The surface this binder covers, on an alpha-L-fucosidase from an unclassified Flavobacterium, consists of a β-strand, the largely hydrophobic faces of neighbouring helices, and adjoining loops. All structures and binding effects described here are computed, not measured.

The target sequence is: MGECYYKRSIFEEHKYKSAKTVIHILIDVVSKNGNLCLNIPLRGDGTIDEDERNVVLEIGQWMKINSEAIYNTRPWTVFGEGPAQESAAPLSAQGFNEGGGKPFSALDYRFTTKGNSLYVIGLGWPENGKTLIKSLSMGNPMRLDSINRIELLGAGELKFVRKEDGLEVILPSNRPELNYAYVLKIN

The starting minibinder, of 65 residues, is: SLADRLEDGGEIIENEDGNVLLILQPDPDSGTAKLMILTPPLTDDDIEDLKEDFGFTDDDIAELR

In silico complex, binder last:
Amino acid sequence: MGECYYKRSIFEEHKYKSAKTVIHILIDVVSKNGNLCLNIPLRGDGTIDEDERNVVLEIGQWMKINSEAIYNTRPWTVFGEGPAQESAAPLSAQGFNEGGGKPFSALDYRFTTKGNSLYVIGLGWPENGKTLIKSLSMGNPMRLDSINRIELLGAGELKFVRKEDGLEVILPSNRPELNYAYVLKIN
Amino acid sequence: SLADRLEDGGEIIENEDGNVLLILQPDPDSGTAKLMILTPPLTDDDIEDLKEDFGFTDDDIAELR
């Protein structure tokens, strides 16, 4: 595993982690230049429970749409923003948000980069259909001089307004079916 | 091929370009399966873990790079 390896055991009492939870951890770890490997308990006969296998398949489907923001990426100048990172202790091998941090919400974002692209990964779909990404406010000299195009991975180009208090992106009215997290590709 | 290295119940998930995204490898002796979510570029430590924990050969690793 990379230098920032994180491991987590799934309980054998058939209380499996959701795909959403694993995807959120992956996004948080990768934005901080880490790698993720999980241990999944086997049944007594050495097989993987069907519910656990379905979680793996859901993660795979999300990755097929969104892996561009994860695969072969680097951290950006900041790893993220939002209330969960403001109050959370660093992640540990024992679990997520165990340091008493807030749950991830529509105000929580993580960032990765690849080439000339910045990826903004939203950890919750906003109810009013609009983002406000404070790290990309107008006139922020430490972060992107210009924004020319924003695309939702799995969909298409989106309208946006870069404001003094943040970047507002207009999301589609229909949520993606795999809405655990969404990715804005910015050029 | 990477599939030849998988224990029963193992799985490899790829994107449309053939990039490996996830590797699921059961280890009945330990009572667990390992799920690696690939985030290339792979470090030397990642490569050693793939060999040790997933049973991959150097040729298998070359397919992931």
């Amino acid at each position: 595993m990379g230098e920032c390896y994180y491991k987590r055991s799934i309980f054998e009492e058939h209380k499996y982690k959701s795909a959403k939870t694993v995807i959120h951890i992956l996004i948080d770890v990768v934005s901080k230049n880490g790698n993720l490997c999980l241990n999944i308990p086997l049944r007594g006969d050495g097989t993987i429970d069907e519910d656990e296998r379905n979680v793996v398949l859901e993660i795979g489907q999300w990755m097929k749409i969104n892996s561009e923001a994860i695969y072969n990426t680097r951290p950006w100048t900041v790893f993220g923003e939002g209330p969960a990172q403001e109050s959370a202790a660093p992640l540990s091998a024992q679990g997520f948000n165990e340091g008493g941090g807030k749950p991830f919400s529509a105000l929580d974002y993580r960032f990765t980069t690849k080439g000339n692209s910045l990826y903004v990964i939203g950890l919750g779909w906003p109810e009013n259909g609009k983002t406000l990404i404070k790290s990309l406010s107008m006139g922020n000299p430490m972060r992107l001089d210009s924004i020319n195009r924003i695309e939702l991975l799995g969909a298409g180009e989106l309208k946006f307004v870069r404001k003094e208090d943040g970047l507002e992106v207009i999301l589609p009215s229909n949520r993606p079916e795999l809405n655990y997290a969404y990715v804005l590709k910015i050029n | 091929s990477l599939a030849d290295r998988l224990e029963d119940g193992g799985e490899i998930i790829e994107n449309e370009d053939g990039n490996v995204l996830l590797i699921l490898q059961p280890d009945p002796d330990s009572g667990t399966a390992k799920l690696m979510i690939l985030t290339p570029p792979l470090t030397d430590d990642d490569i050693e873990d793939l060999k040790e924990d997933f049973g991959f050969t150097d040729d298998d690793i070359a397919e992931l790079r």

The binder's third strand pairs with the target, binder G31, A33, L35 and I37 making backbone hydrogen bonds to target L42, I40, L38 and L36. From its second strand, L21, L22 and L24 lie against target I48, I59, M63 and K64, while its loop residues N19 and P40 meet target Y71. Each variant is built on and compared with the reference, the best design up to that point.

Following L38Y, the binder is predicted to bind the target more weakly. The original leucine, in the loop after the third strand, only grazes target Y71, and with tyrosine no reliable bound arrangement emerges. The loop may lack room for a large ring, and leucine stays.

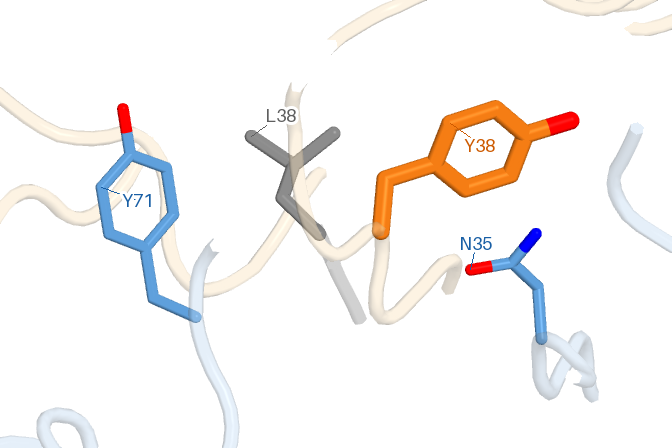
L38Y beside target N35 and Y71, with the old side chain gray, the new one orange and target residues blue. Each close-up shows one of several predicted models, with close polar atoms joined by dashes; the text counts only contacts that most of the models share.

The modelled interface after T43S and D49W is plausibly more stable. Binder loop position 43 makes no lasting contact as either residue, but in the binder's helix tryptophan reaches target C37, where aspartate holds on to nothing. The second strand also adjusts: binder L21 gains target S67, binder L22 and L24 gain target V56, and L22 leaves target M63. New hydrophobic cover over the target strand is a likely contributor, although neither substitution is tested alone. Both enter the reference.

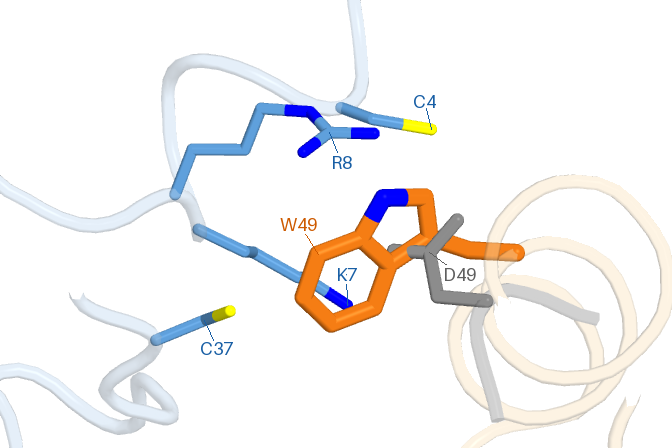
D49W near target C4, K7, R8 and C37, with the old binder laid onto the new pose.

The thing to know about L21E with L22I is that the pair greatly weakens the predicted interaction. Binder L21 spans target M63, K64, S67 and Y71, whereas glutamate keeps only M63 and Y71. Isoleucine loses the hold of L22 on target V56 and I59, and binder I13 and L24 part from target G60 and V56. Both an added charge and altered branching could spoil the fit to this helical face. Neither is kept.

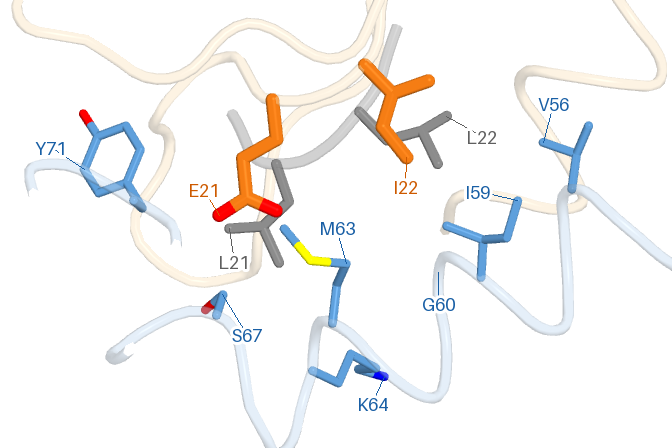
L21E and L22I against target V56, I59, M63, K64, S67 and Y71.

What N19F does to computed binding is weaken it sharply. Like asparagine, phenylalanine in this binder loop rests on target Y71. Binder P41 gains target N72, but binder L22 and L24 both lose target V56, suggesting that the bulky ring shifts the binder at the second strand's expense. Asparagine remains.

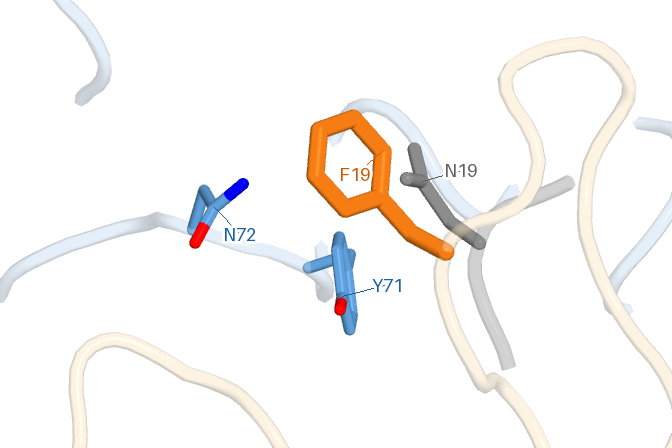
N19F beside target Y71 and N72.

Relative to the reference, the L24S variant greatly reduces predicted binding. Binder L24 bridges target I48 and V56, and with serine the binder cannot be placed with confidence. A small hydroxyl side chain is probably a poor cover for these aliphatic residues, and the variant is dropped.

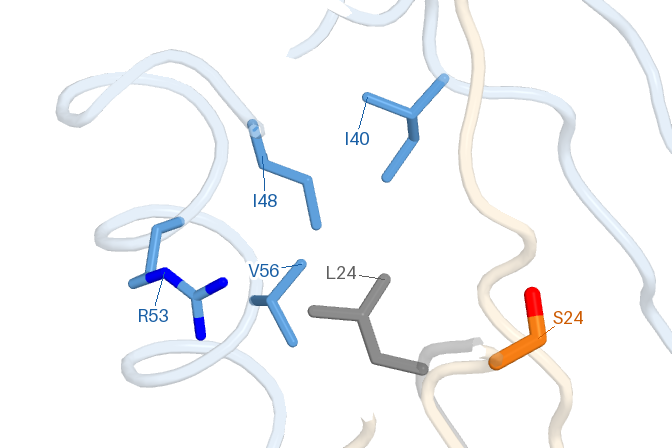
L24S near target I40, I48, R53 and V56, with the variant laid onto the earlier design's pose.

Following D53Q, the binder is expected to bind far more weakly. D53, in the binder's helix, has no persistent target partner, yet replacing its carboxylate with a longer, neutral amide leaves the complex without a dependable structure. The contacts do not explain this, and the reference stands.

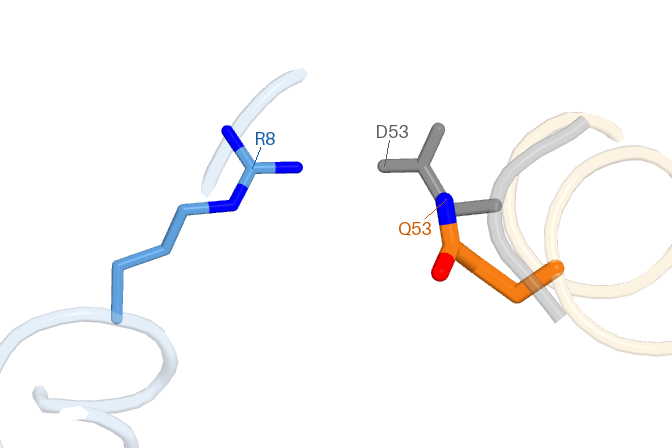
D53Q with target R8.

The modelled interface after L24I and E52L is plausibly much less stable. Isoleucine keeps target V56 but loses target I48, while binder helix position 52 has no steady contact before or after. Binder I13, L21 and L22 also lose target G60, S67 and V56, respectively. Branching nearer the backbone may unsettle the second strand's packing, but E52L could share the blame. Both are discarded.

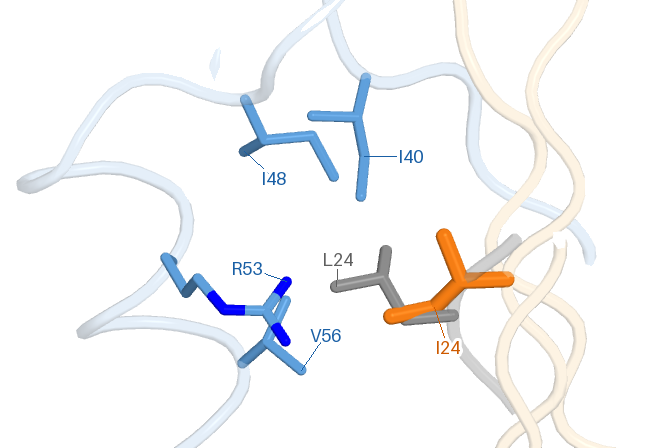
L24I among target I40, I48, R53 and V56.

The thing to know about N19E with K34P is that the pair leaves the predicted interaction about where it is. Glutamate preserves the loop's contact with target Y71. On the third strand, binder K34 lies across target C37 and N39 and hydrogen-bonds to the latter, whereas proline only brushes that stretch. The contacts do not show why this loss is tolerated, and the reference is unchanged.

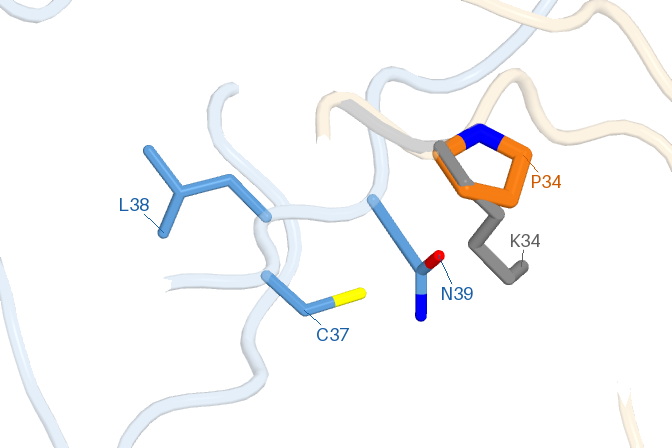
K34P opposite target C37, L38 and N39.

What T32V does to computed binding is leave it essentially as is. Valine, similar in shape to threonine, keeps this third-strand position against target N39 and adds target I40. The hydroxyl thus seems dispensable, but the extra contact brings no clear advantage, and threonine stays.

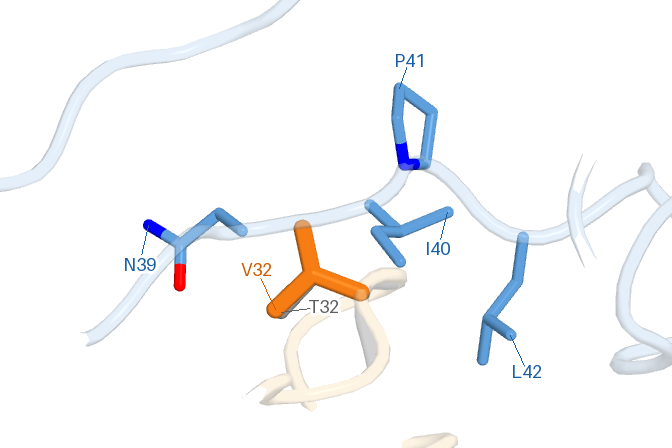
T32V beside target N39, I40, P41 and L42.

What the variant with E14L and L38V does to predicted binding is reduce it greatly. Position 14, on the binder's first strand, merely skims target K64 in either form. Binder L38 rests on target N35 in this reference, and valine trades that for a glancing contact with target Y71. Binder I13, L21 and L22 again lose target G60, S67 and V56. Valine may be too short here, though the two effects cannot be separated. Neither substitution is retained.

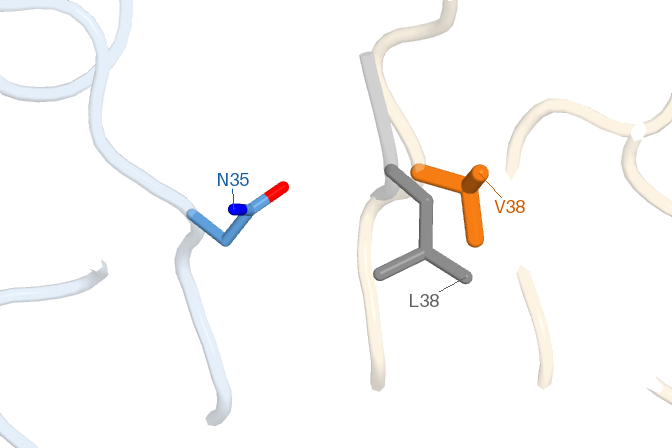
L38V beside target N35.

Following K34P alone, the binder is predicted to bind far more weakly. No trustworthy pose remains. Proline cannot reproduce lysine's contacts with target C37 and N39, and it lacks a backbone NH and generally suits strands poorly. Its earlier tolerance alongside N19E suggests that the cost depends on context, in a way the contacts leave unexplained. Lysine is kept.

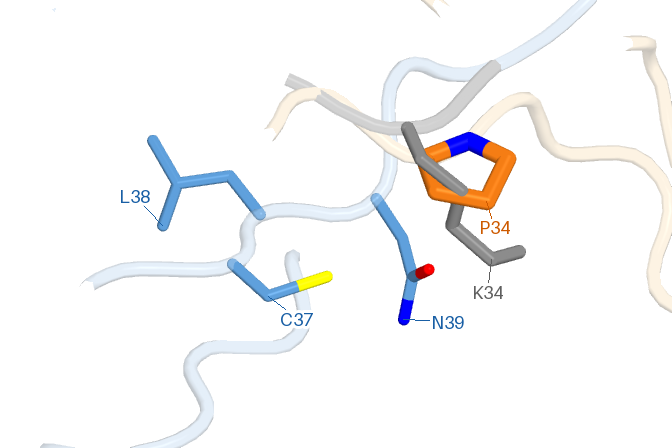
K34P alongside target C37, L38 and N39.

The modelled interface after L38I and F54D is plausibly less stable. Isoleucine only grazes target N35 and Y71. In the binder's helix, aspartate exchanges phenylalanine's light touch on target C37 for a hydrogen bond to target Y5. Meanwhile binder K34 loses target N39 and binder T39 loses target V30. The new polar bond apparently fails to repay these losses, and the pair is set aside.

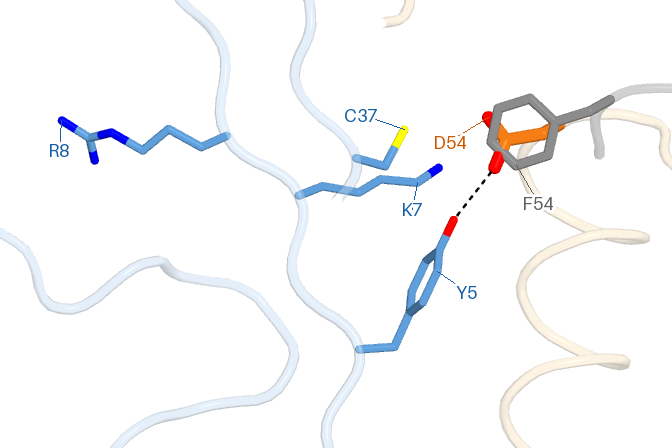
F54D near target Y5, K7, R8 and C37.

The thing to know about T39N is that it strengthens the predicted interaction. Threonine in this binder loop packs against target V30 and I70 and hydrogen-bonds to target G34 and N35. Asparagine retains only the bond from its own backbone to N35, but adds bonds to the backbone of target N72 and T73. The backbone of binder P41 also gains a bond to target R74. The longer amide, both donor and acceptor, appears well matched to this target loop's main chain. T39N joins the reference.

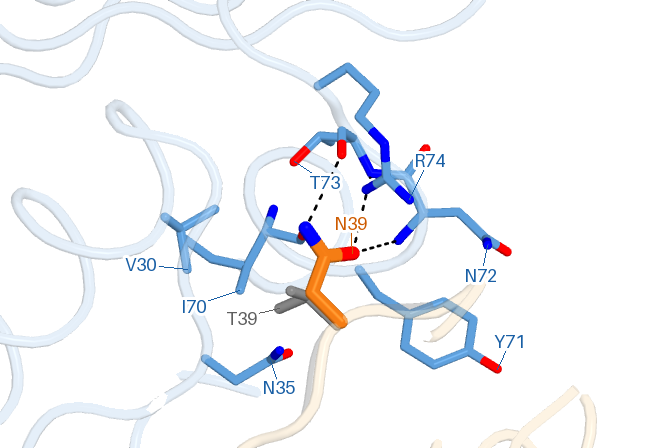
T39N among target V30, N35, I70, N72, T73 and R74.

What T32V and D53Q together do to computed binding is leave it much as is. Valine again touches target N39 and I40, and binder position 53 still has no regular partner. Glutamine's earlier penalty does not recur with T39N and T32V present, for reasons the contacts do not reveal. Neither new substitution is carried forward.

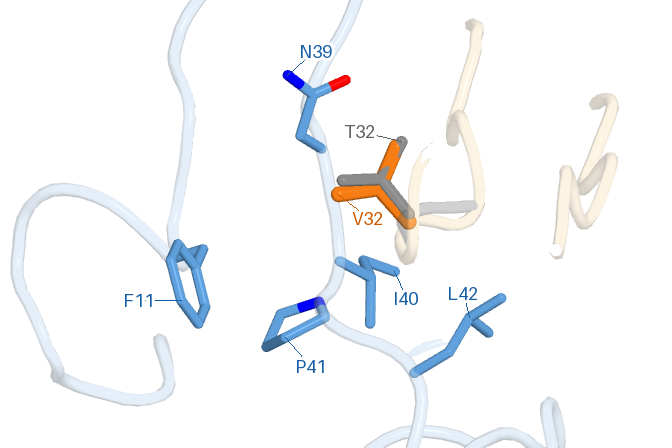
T32V with target F11, N39, I40, P41 and L42.

Relative to the reference, the A3R variant improves predicted binding. Neither alanine nor arginine, in the binder's N-terminal loop, stays in contact with the target. Added positive charge might act at a distance or within this acidic binder, but that is conjecture. The variant becomes the reference.

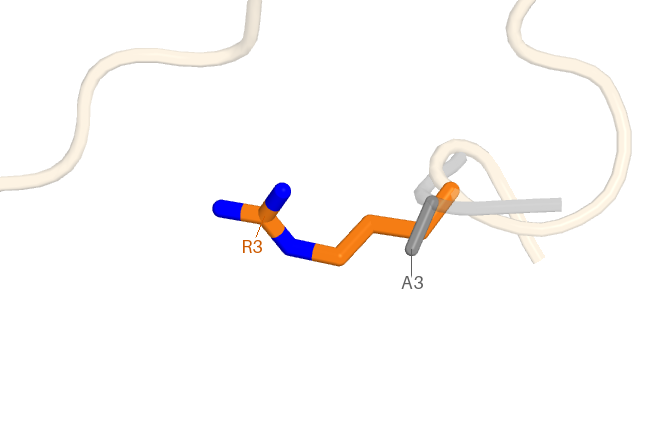
A3R, with no target residue close enough to be drawn.

Following E14Q and D46H, the binder is expected to bind more weakly. Position 14 still just skims target K64. In the binder's helix, D46 hydrogen-bonds to target N35, whereas histidine simply leans on it. Binder N39 gains target V30, G34 and a further bond to N35 but loses the backbone of target N72, and binder M36 and L38 lose target C37 and N35. A disturbed network around target N35 is a reasonable explanation, although D46H is not isolated. The pair is not kept.

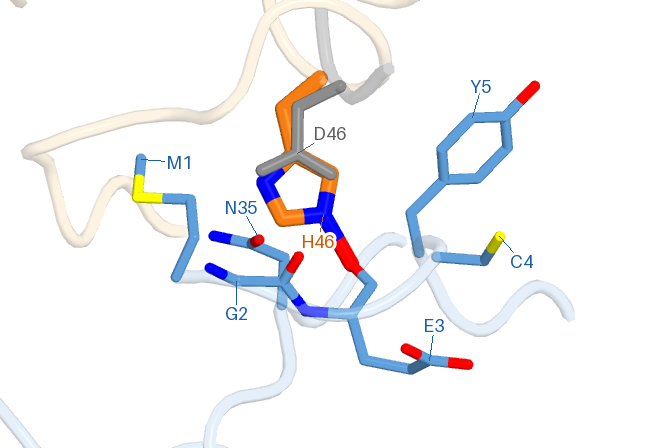
D46H near target M1, G2, E3, C4, Y5 and N35.

The best design overall carries A3R, T39N, T43S and D49W, and is predicted to bind far better than the start, with a confidently modelled interface. Its sequence is: SLRDRLEDGGEIIENEDGNVLLILQPDPDSGTAKLMILNPPLSDDDIEWLKEDFGFTDDDIAELR

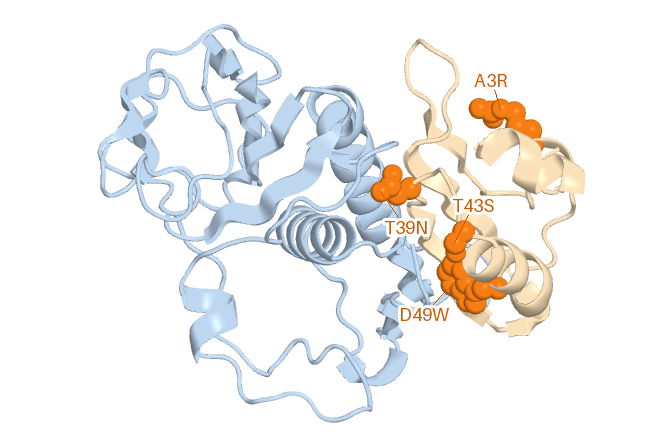
The final complex, with the target pale blue, the binder pale orange and side chains that differ from the start as orange spheres.

The predictions favor a binder whose strand pairs with target L36 through L42, with aliphatic side chains at binder 33, 35 and 37 against target I48, V56 and L26. Beside it they favor leucines at binder 21, 22 and 24, covering the target from I48 to Y71. Asparagine is preferred to threonine at binder 39, where it bonds to the target's loop backbone. The favored helix offers tryptophan at 49 to target K7 and C37, a gain seen together with T43S, and aspartate at 46 to target N35. Arginine at binder 3 helps without an evident contact, and binder 32 accepts threonine or valine.

The predictions disfavor polar or β-branched replacements for the second-strand leucines, phenylalanine at binder 19, and every replacement tried for binder L38, though several of these are tested only in pairs. Proline at binder 34 and glutamine at binder 53 are risks, each tolerated in one combination but very costly alone. Many of the poorest variants loosen the second strand's hold on target V56, so the models favor preserving that packing even when the substitution lies elsewhere.